# Editing a nanobody against MinC

The target was the septum formation inhibitor MinC from Pseudomonadota, possibly a single domain of it.

Target sequence: MESARAAGLAAAPDAPPARAEAPAAEVREVVREVVHEVEVVREVPVAGPGTVVVDKPLRSGQQVYARGADLVVMAVVSFGAEVIADGNIHVYAPLRGRAIAGARGNTEARIFSTCLEPQLVSIAGIYRTTETELPDNVRGKPAQVRLDGEKLLFEPLA

Starting nanobody, numbered sequentially along the chain: QVQLVESGGGLVQAGGSLRLSCTASGRTSDIYVTAWFRQAPGKERDRVSAIMLSADVTWYHDSVKGRFTISRDNAKNTVYLQMNSLKPEDTAVYYCAADVNLRGSGSDSYDYWGQGTQVTVSS

This is the structural model for those sequences.
Amino acid sequence: MESARAAGLAAAPDAPPARAEAPAAEVREVVREVVHEVEVVREVPVAGPGTVVVDKPLRSGQQVYARGADLVVMAVVSFGAEVIADGNIHVYAPLRGRAIAGARGNTEARIFSTCLEPQLVSIAGIYRTTETELPDNVRGKPAQVRLDGEKLLFEPLA
Amino acid sequence: QVQLVESGGGLVQAGGSLRLSCTASGRTSDIYVTAWFRQAPGKERDRVSAIMLSADVTWYHDSVKGRFTISRDNAKNTVYLQMNSLKPEDTAVYYCAADVNLRGSGSDSYDYWGQGTQVTVSS
Repeated sequence: MESARAAGLAAAPDAPPARAEAPAAEVREVVREVVHEVEVVREVPVAGPGTVVVDKPLRSGQQVYARGADLVVMAVVSFGAEVIADGNIHVYAPLRGRAIAGARGNTEARIFSTCLEPQLVSIAGIYRTTETELPDNVRGKPAQVRLDGEKLLFEPLA
Repeated sequence: QVQLVESGGGLVQAGGSLRLSCTASGRTSDIYVTAWFRQAPGKERDRVSAIMLSADVTWYHDSVKGRFTISRDNAKNTVYLQMNSLKPEDTAVYYCAADVNLRGSGSDSYDYWGQGTQVTVSS
């Protein structure tokens, strides 16, 4: 066995606590700097990340990337398909492909599915395949994936 | 089979910069993740940065975040590590590694390794 650090995944003490709010402002094009009706000059906060919703099944070779946003998928993510988000990923259908959350380094991002059967999951660049089968309490069932240090945790939702 | 060749190491003063290159040959389409590791004398080999090539998803160890940038040139099958604001504690042999078979044990197991390139940062 490689050293824990050389393998990239290592036991970590605790998962970071869930954050309730407060997305950080990002540098991007802001088309809403103009203040109407009131002549007050001030910096307008950038709205938090949006949510991209995908209603169609994703087949092998297809990819969806929700940049700067959460992703909600309402249909099957088949083996060989990829769903990617800078934020969280929700798959309210079987997740059989690859899911990559927190793609720009958000360690607080999570992956949720009503039927968790993935090829690969990743949060903030920490990844795991399911070459070794998931435990019975999460495999093919409602479950979440979260990051605790450098370890991916698979937990039932019910 | 994949072969990895590192280059760009050398001697540099603290505060300086170097760019490492990792060029892959062989079955390069099989590579999912390319990572940089480093090993200082008497220490274990530590992962410094990684890039997941499907969407350029990057990761950085906290000790290098903000100073090092991983990137790639897909046409040249090359992954770069731009190292800025170098410190004496960055002195190590730097290794490029590729993960082609994504192991499912919950650990990252890199299948292929380069021979390493020395980086020495003098004070």

All structures and binding effects described here were computed, not measured.

## Y to F at position 110

By the model's reckoning, Y to F at position 110 in CDR3 made a stronger binder, which became the working design. Both rings only grazed target Y127, so the gain may have been indirect. The pose shifted, binder Y32 settled against target R98, and binder G104 gained a backbone hydrogen bond to Y127.

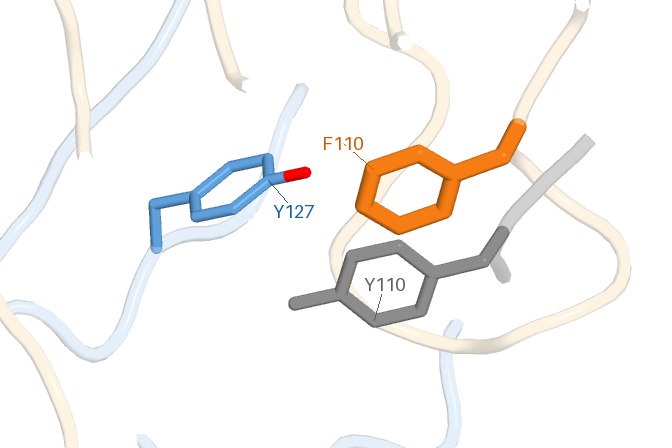
Y to F at position 110 near target Y127, with the old side chain gray, the new one orange and target residues blue. Here and below, any dashes link polar atoms that lie close in one sampled model; the discussion ignores those that don't recur across predictions.

## G to L at position 104

G to L at position 104 in CDR3 seemed to diminish predicted affinity. Glycine's backbone had hydrogen-bonded to target Y127, whereas leucine only brushed target E131. The binder moved, and its S105 also came off Y127.

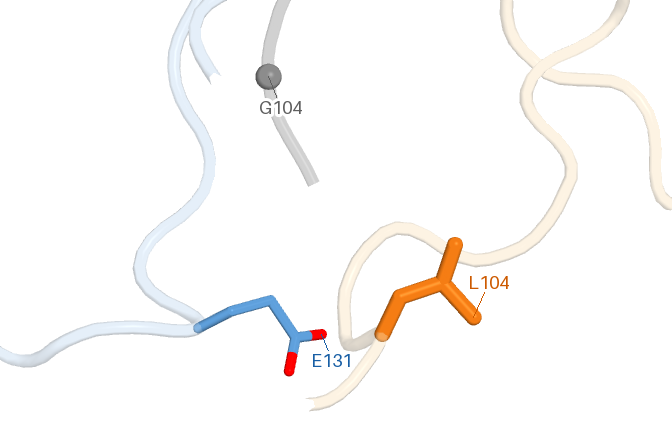
G to L at position 104 near target E131, with the old binder overlaid on the new pose.

## Y to H at position 32

With Y to H at position 32 in CDR1, predicted binding fell. Tyrosine had hydrogen-bonded to target E82 and packed against R98 and L120. Histidine held no lasting contact in the shifted pose, probably because it was too short to do both jobs.

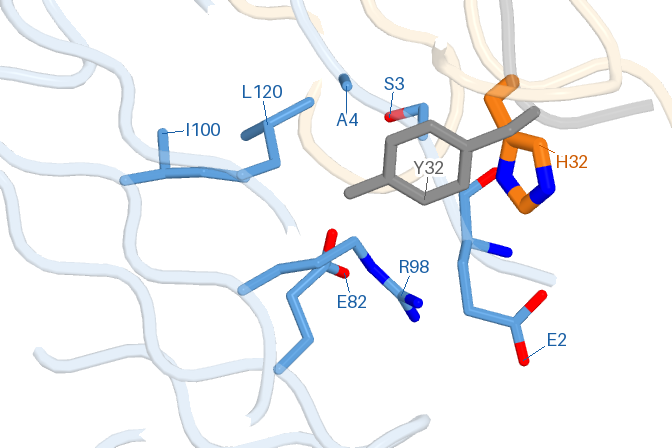
Y to H at position 32, with target E82, R98, I100 and L120.

## M to R at position 52

On this prediction, M to R at position 52 in CDR2 would make binding far weaker. Methionine had rested on target I100 and Y127, and the arginine variant could not be placed reliably. A positive charge probably suited this hydrophobic patch poorly.

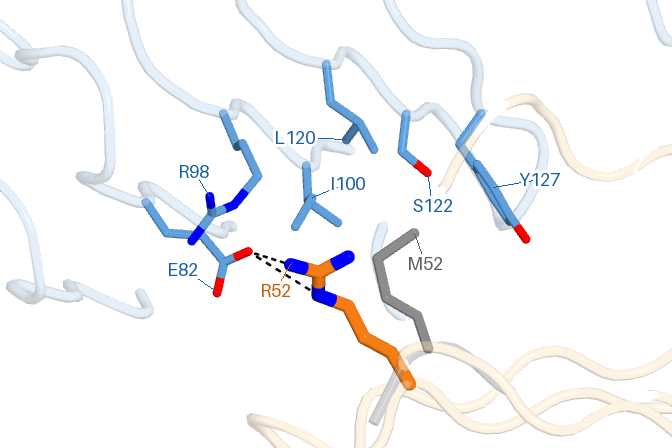
M to R at position 52, with target residues including R98, I100 and Y127.

## G to M at position 104

The verdict on G to M at position 104 was lower predicted affinity than the working design. Like leucine, methionine traded the backbone bond to target Y127 for a faint touch on E131. Again the pose moved and binder S105 left Y127.

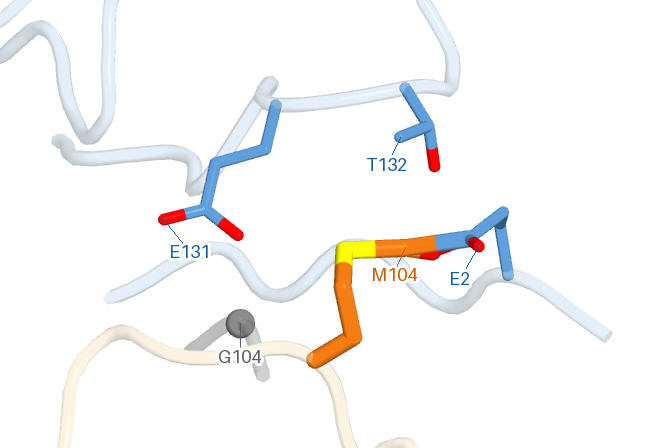
G to M at position 104 near target E131 and T132, with the old binder overlaid on the new pose.

## R to P at position 103

The model judged the variant with R to P at position 103 a weaker binder. This CDR3 arginine had hardly touched target T129. Proline packed against target F79 and binder S107 gained a backbone bond to E131, but the pose changed. Binder L102 lost its packing on L120 and its backbone bond to T129, and G104 lost its bond to Y127. Proline's rigid backbone may have bent the loop out of register.

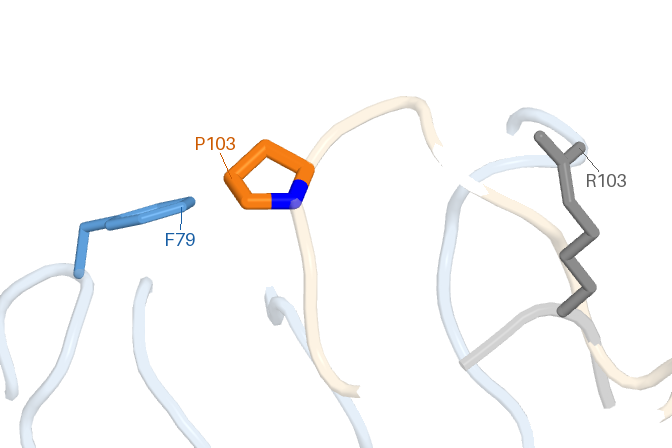
R to P at position 103 near target F79, with the old binder overlaid on the new pose.

## D to Y at position 99

D to Y at position 99 in CDR3 appeared to reduce modelled affinity. Aspartate's hydrogen bond to target Y127 gave way to packing on Y127 and T129. The pose shifted, and binder L102 and G104 lost the same contacts as in the proline variant, suggesting that the bulky ring displaced the loop.

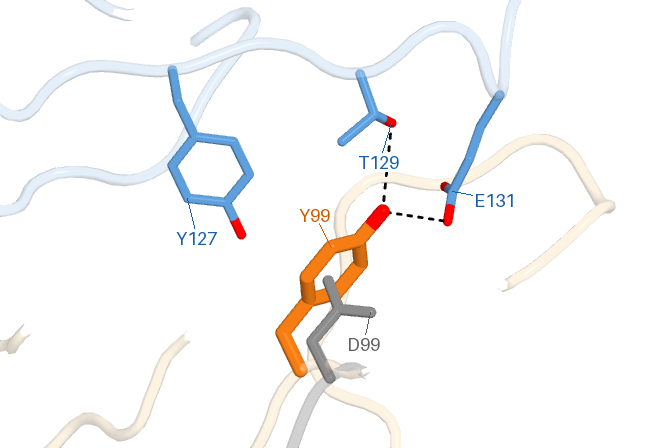
D to Y at position 99, with target Y127, T129 and E131.

## A to M at position 55

With A to M at position 55 in CDR2, predicted binding dropped sharply. Alanine had sat against target Y65, but methionine left the model without a dependable pose. There was probably too little room for a long side chain.

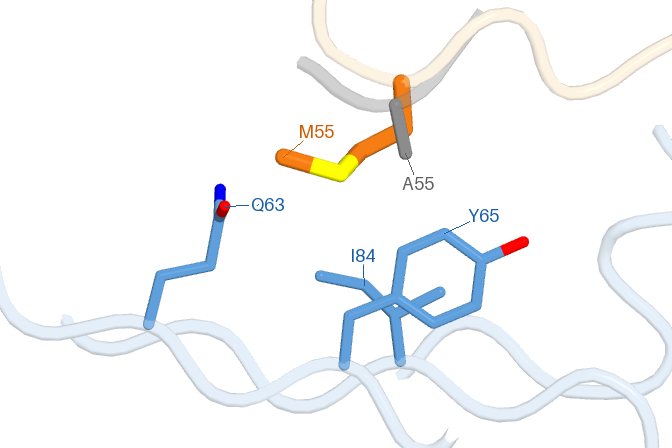
A to M at position 55, with target Q63, Y65 and I84.

## W to L at position 59

W to L at position 59 in CDR2 was predicted to make binding weaker. Tryptophan had covered target G125 and I126, while leucine kept only I126 as the binder shifted. A broad, flat ring likely fitted better over the backbone that a glycine leaves exposed.

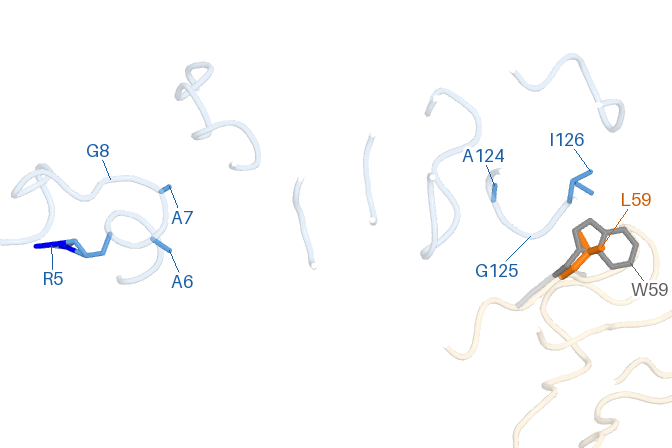
W to L at position 59, with target residues including A124, G125 and I126.

## G to Y at position 104

For G to Y at position 104, computed affinity was diminished relative to the working design. Tyrosine skimmed target T129 and E131 in an altered pose, without the backbone bond to Y127. Leucine, methionine and tyrosine had all fared worse, suggesting that the loop needed glycine's small size or backbone freedom.

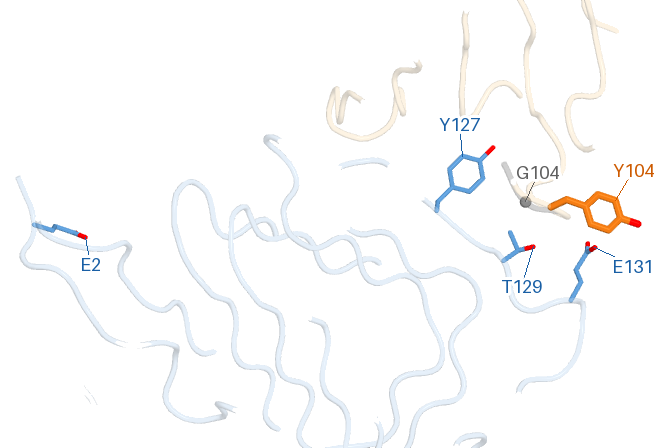
G to Y at position 104, with target residues including Y127, T129 and E131.

## S to K at position 105

By the model's estimate, S to K at position 105 in CDR3 gave a stronger binder, and it became the working design. Serine had packed on target Y127, whereas lysine made only glancing contact with R128 and T129. In the new pose, binder W59 reached target E150, and L102 reached R98 and Q119, although the backbone bonds from L102 to T129 and G104 to Y127 disappeared. The benefit probably came from this repositioning, since lysine itself touched so little.

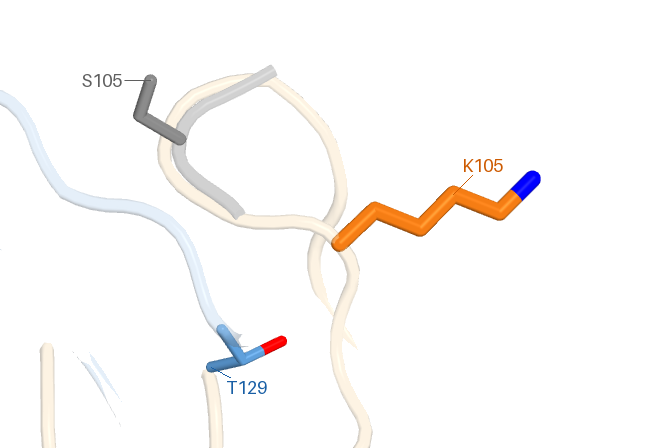
S to K at position 105 near target T129, with the old binder overlaid on the new pose.

## S to G at position 107

S to G at position 107 in CDR3 seemed to cut predicted affinity severely. In the working design, serine had packed on target Y127 and bonded to its backbone through both side chain and main chain. Glycine merely grazed target R5. The pose moved, taking binder L102 off Q119 and F110 off Y127. Without a polar side chain here, the loop may have lost an anchor.

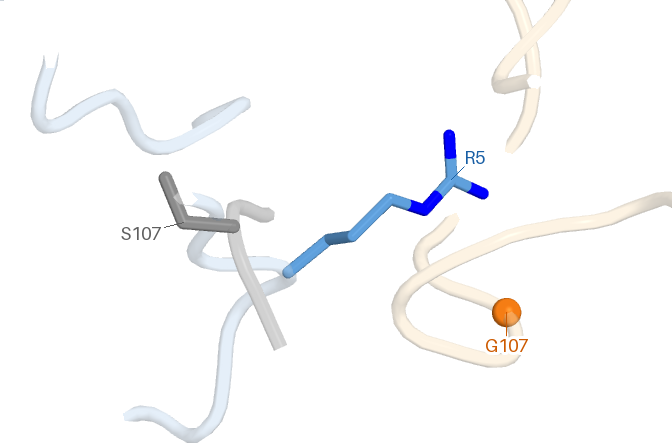
S to G at position 107 near target R5, with the old binder overlaid on the new pose.

## V to L at position 57

With V to L at position 57 in CDR2, modelled binding fell steeply. Valine had packed against target A103, but leucine met Y65 and I84 instead. The binder shifted and its W59 lost target I126 and E150, so even slightly more bulk apparently unseated CDR2.

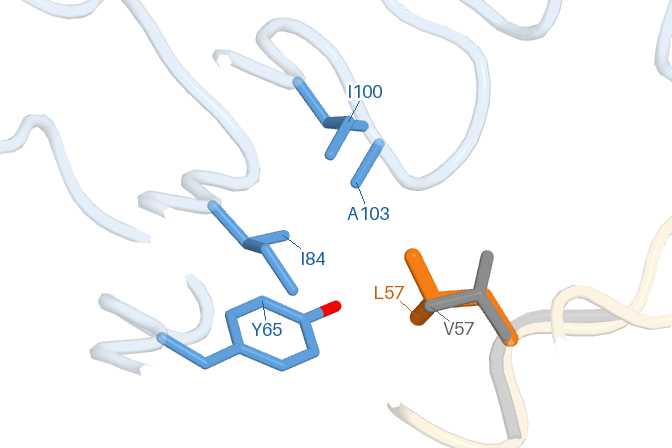
V to L at position 57 with target Y65, I84, I100 and A103, and the old binder overlaid on the new pose.

## S to Q at position 107

On this prediction, S to Q at position 107 would make binding stronger, and the variant became the working design. Glutamine gave up serine's contacts with target Y127, instead packing on I126, R128 and L152 and hydrogen-bonding to the backbone of E150 and L152. Binder D108 took over the packing and backbone bonds at Y127, while L102 lost R98. The longer polar side chain seemed to extend the interface while its neighbor preserved the anchor.

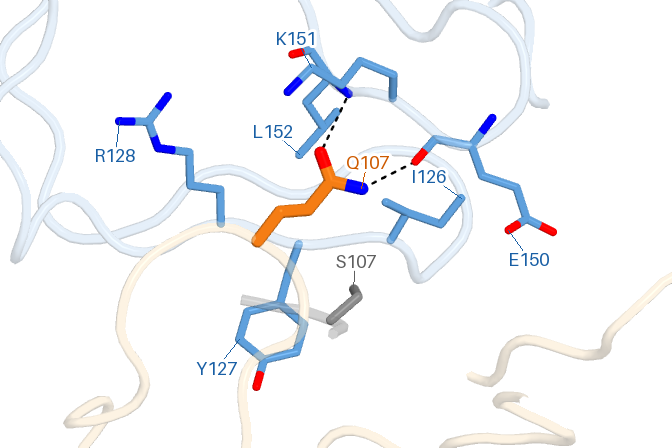
S to Q at position 107 with target I126, Y127, R128, E150 and L152, and the old binder overlaid on the new pose.

## W to T at position 59

The verdict on W to T at position 59 was far lower predicted affinity than the working design. Tryptophan had spanned target G125, I126 and E150, whereas threonine reached only A124 and G125. The pose shifted, and binder S109 lost its backbone bond to Y127. As with leucine, a smaller side chain apparently could not cover this surface.

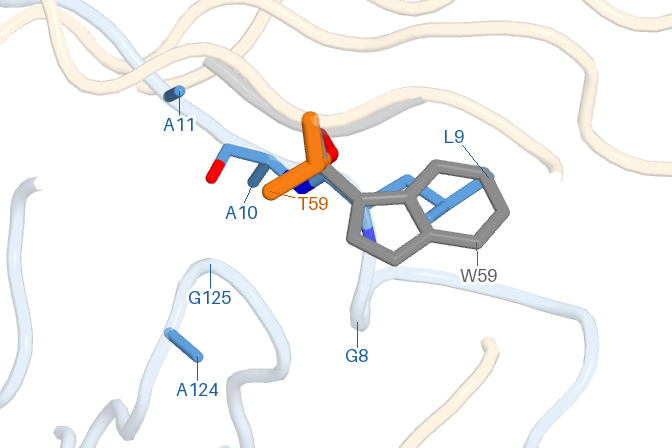
W to T at position 59 near target A124 and G125, with the old binder overlaid on the new pose.

## D to G at position 108

The model rated the variant with D to G at position 108 in CDR3 a much weaker binder. Aspartate had packed on target Y127 and hydrogen-bonded to its backbone, while glycine scarcely touched it. Binder Q107 also lost I126, and S109 lost its bond to Y127. As at position 107 earlier, glycine probably loosened the loop where it gripped the target strand.

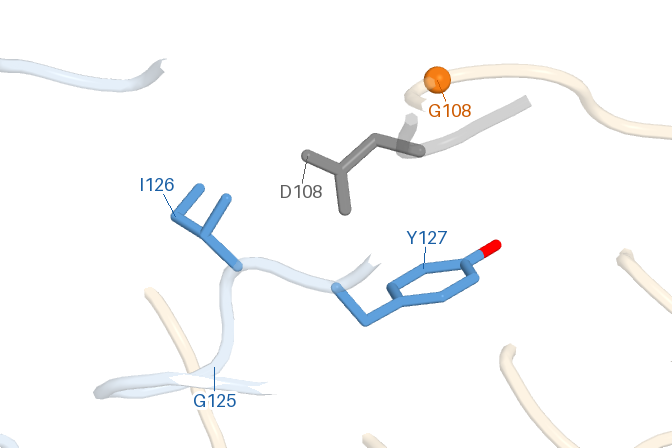
D to G at position 108, with target G125, I126 and Y127.

## What the predictions favor against MinC

The best design carried Y to F at position 110, S to K at position 105 and S to Q at position 107. It was predicted to bind far better than the starting nanobody, with a confidently modelled interface.

Final sequence: QVQLVESGGGLVQAGGSLRLSCTASGRTSDIYVTAWFRQAPGKERDRVSAIMLSADVTWYHDSVKGRFTISRDNAKNTVYLQMNSLKPEDTAVYYCAADVNLRGKGQDSFDYWGQGTQVTVSS

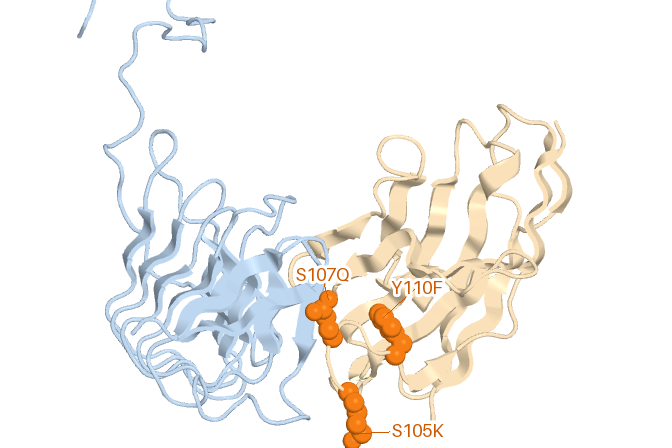
The final complex, with the target pale blue, the binder pale orange and the side chains that differ from the start as orange spheres.

The predictions favored a binder built around target Y127. Binder V33, M52 and F110 packed against it, D99 hydrogen-bonded to it, and D108 and S109 added bonds involving the backbone. Nearby, a long polar side chain at binder position 107 reached the backbone of target E150 and L152. Lysine was preferred to serine at 105, probably through its effect on the pose.

Elsewhere, the model favored tyrosine at binder position 32 to bridge target E82, R98 and L120, an uncharged, hydrophobic residue at 52 against I100, and tryptophan at 59 across G125, I126 and E150. Binder L102 packed on target Q119, L120 and T129, and S54 bonded to E82, though neither was edited.

The predictions argued against added bulk at binder positions 55, 57, 99 and 104, smaller side chains at 32 and 59, arginine at 52, proline at 103, and glycine at 107 or 108.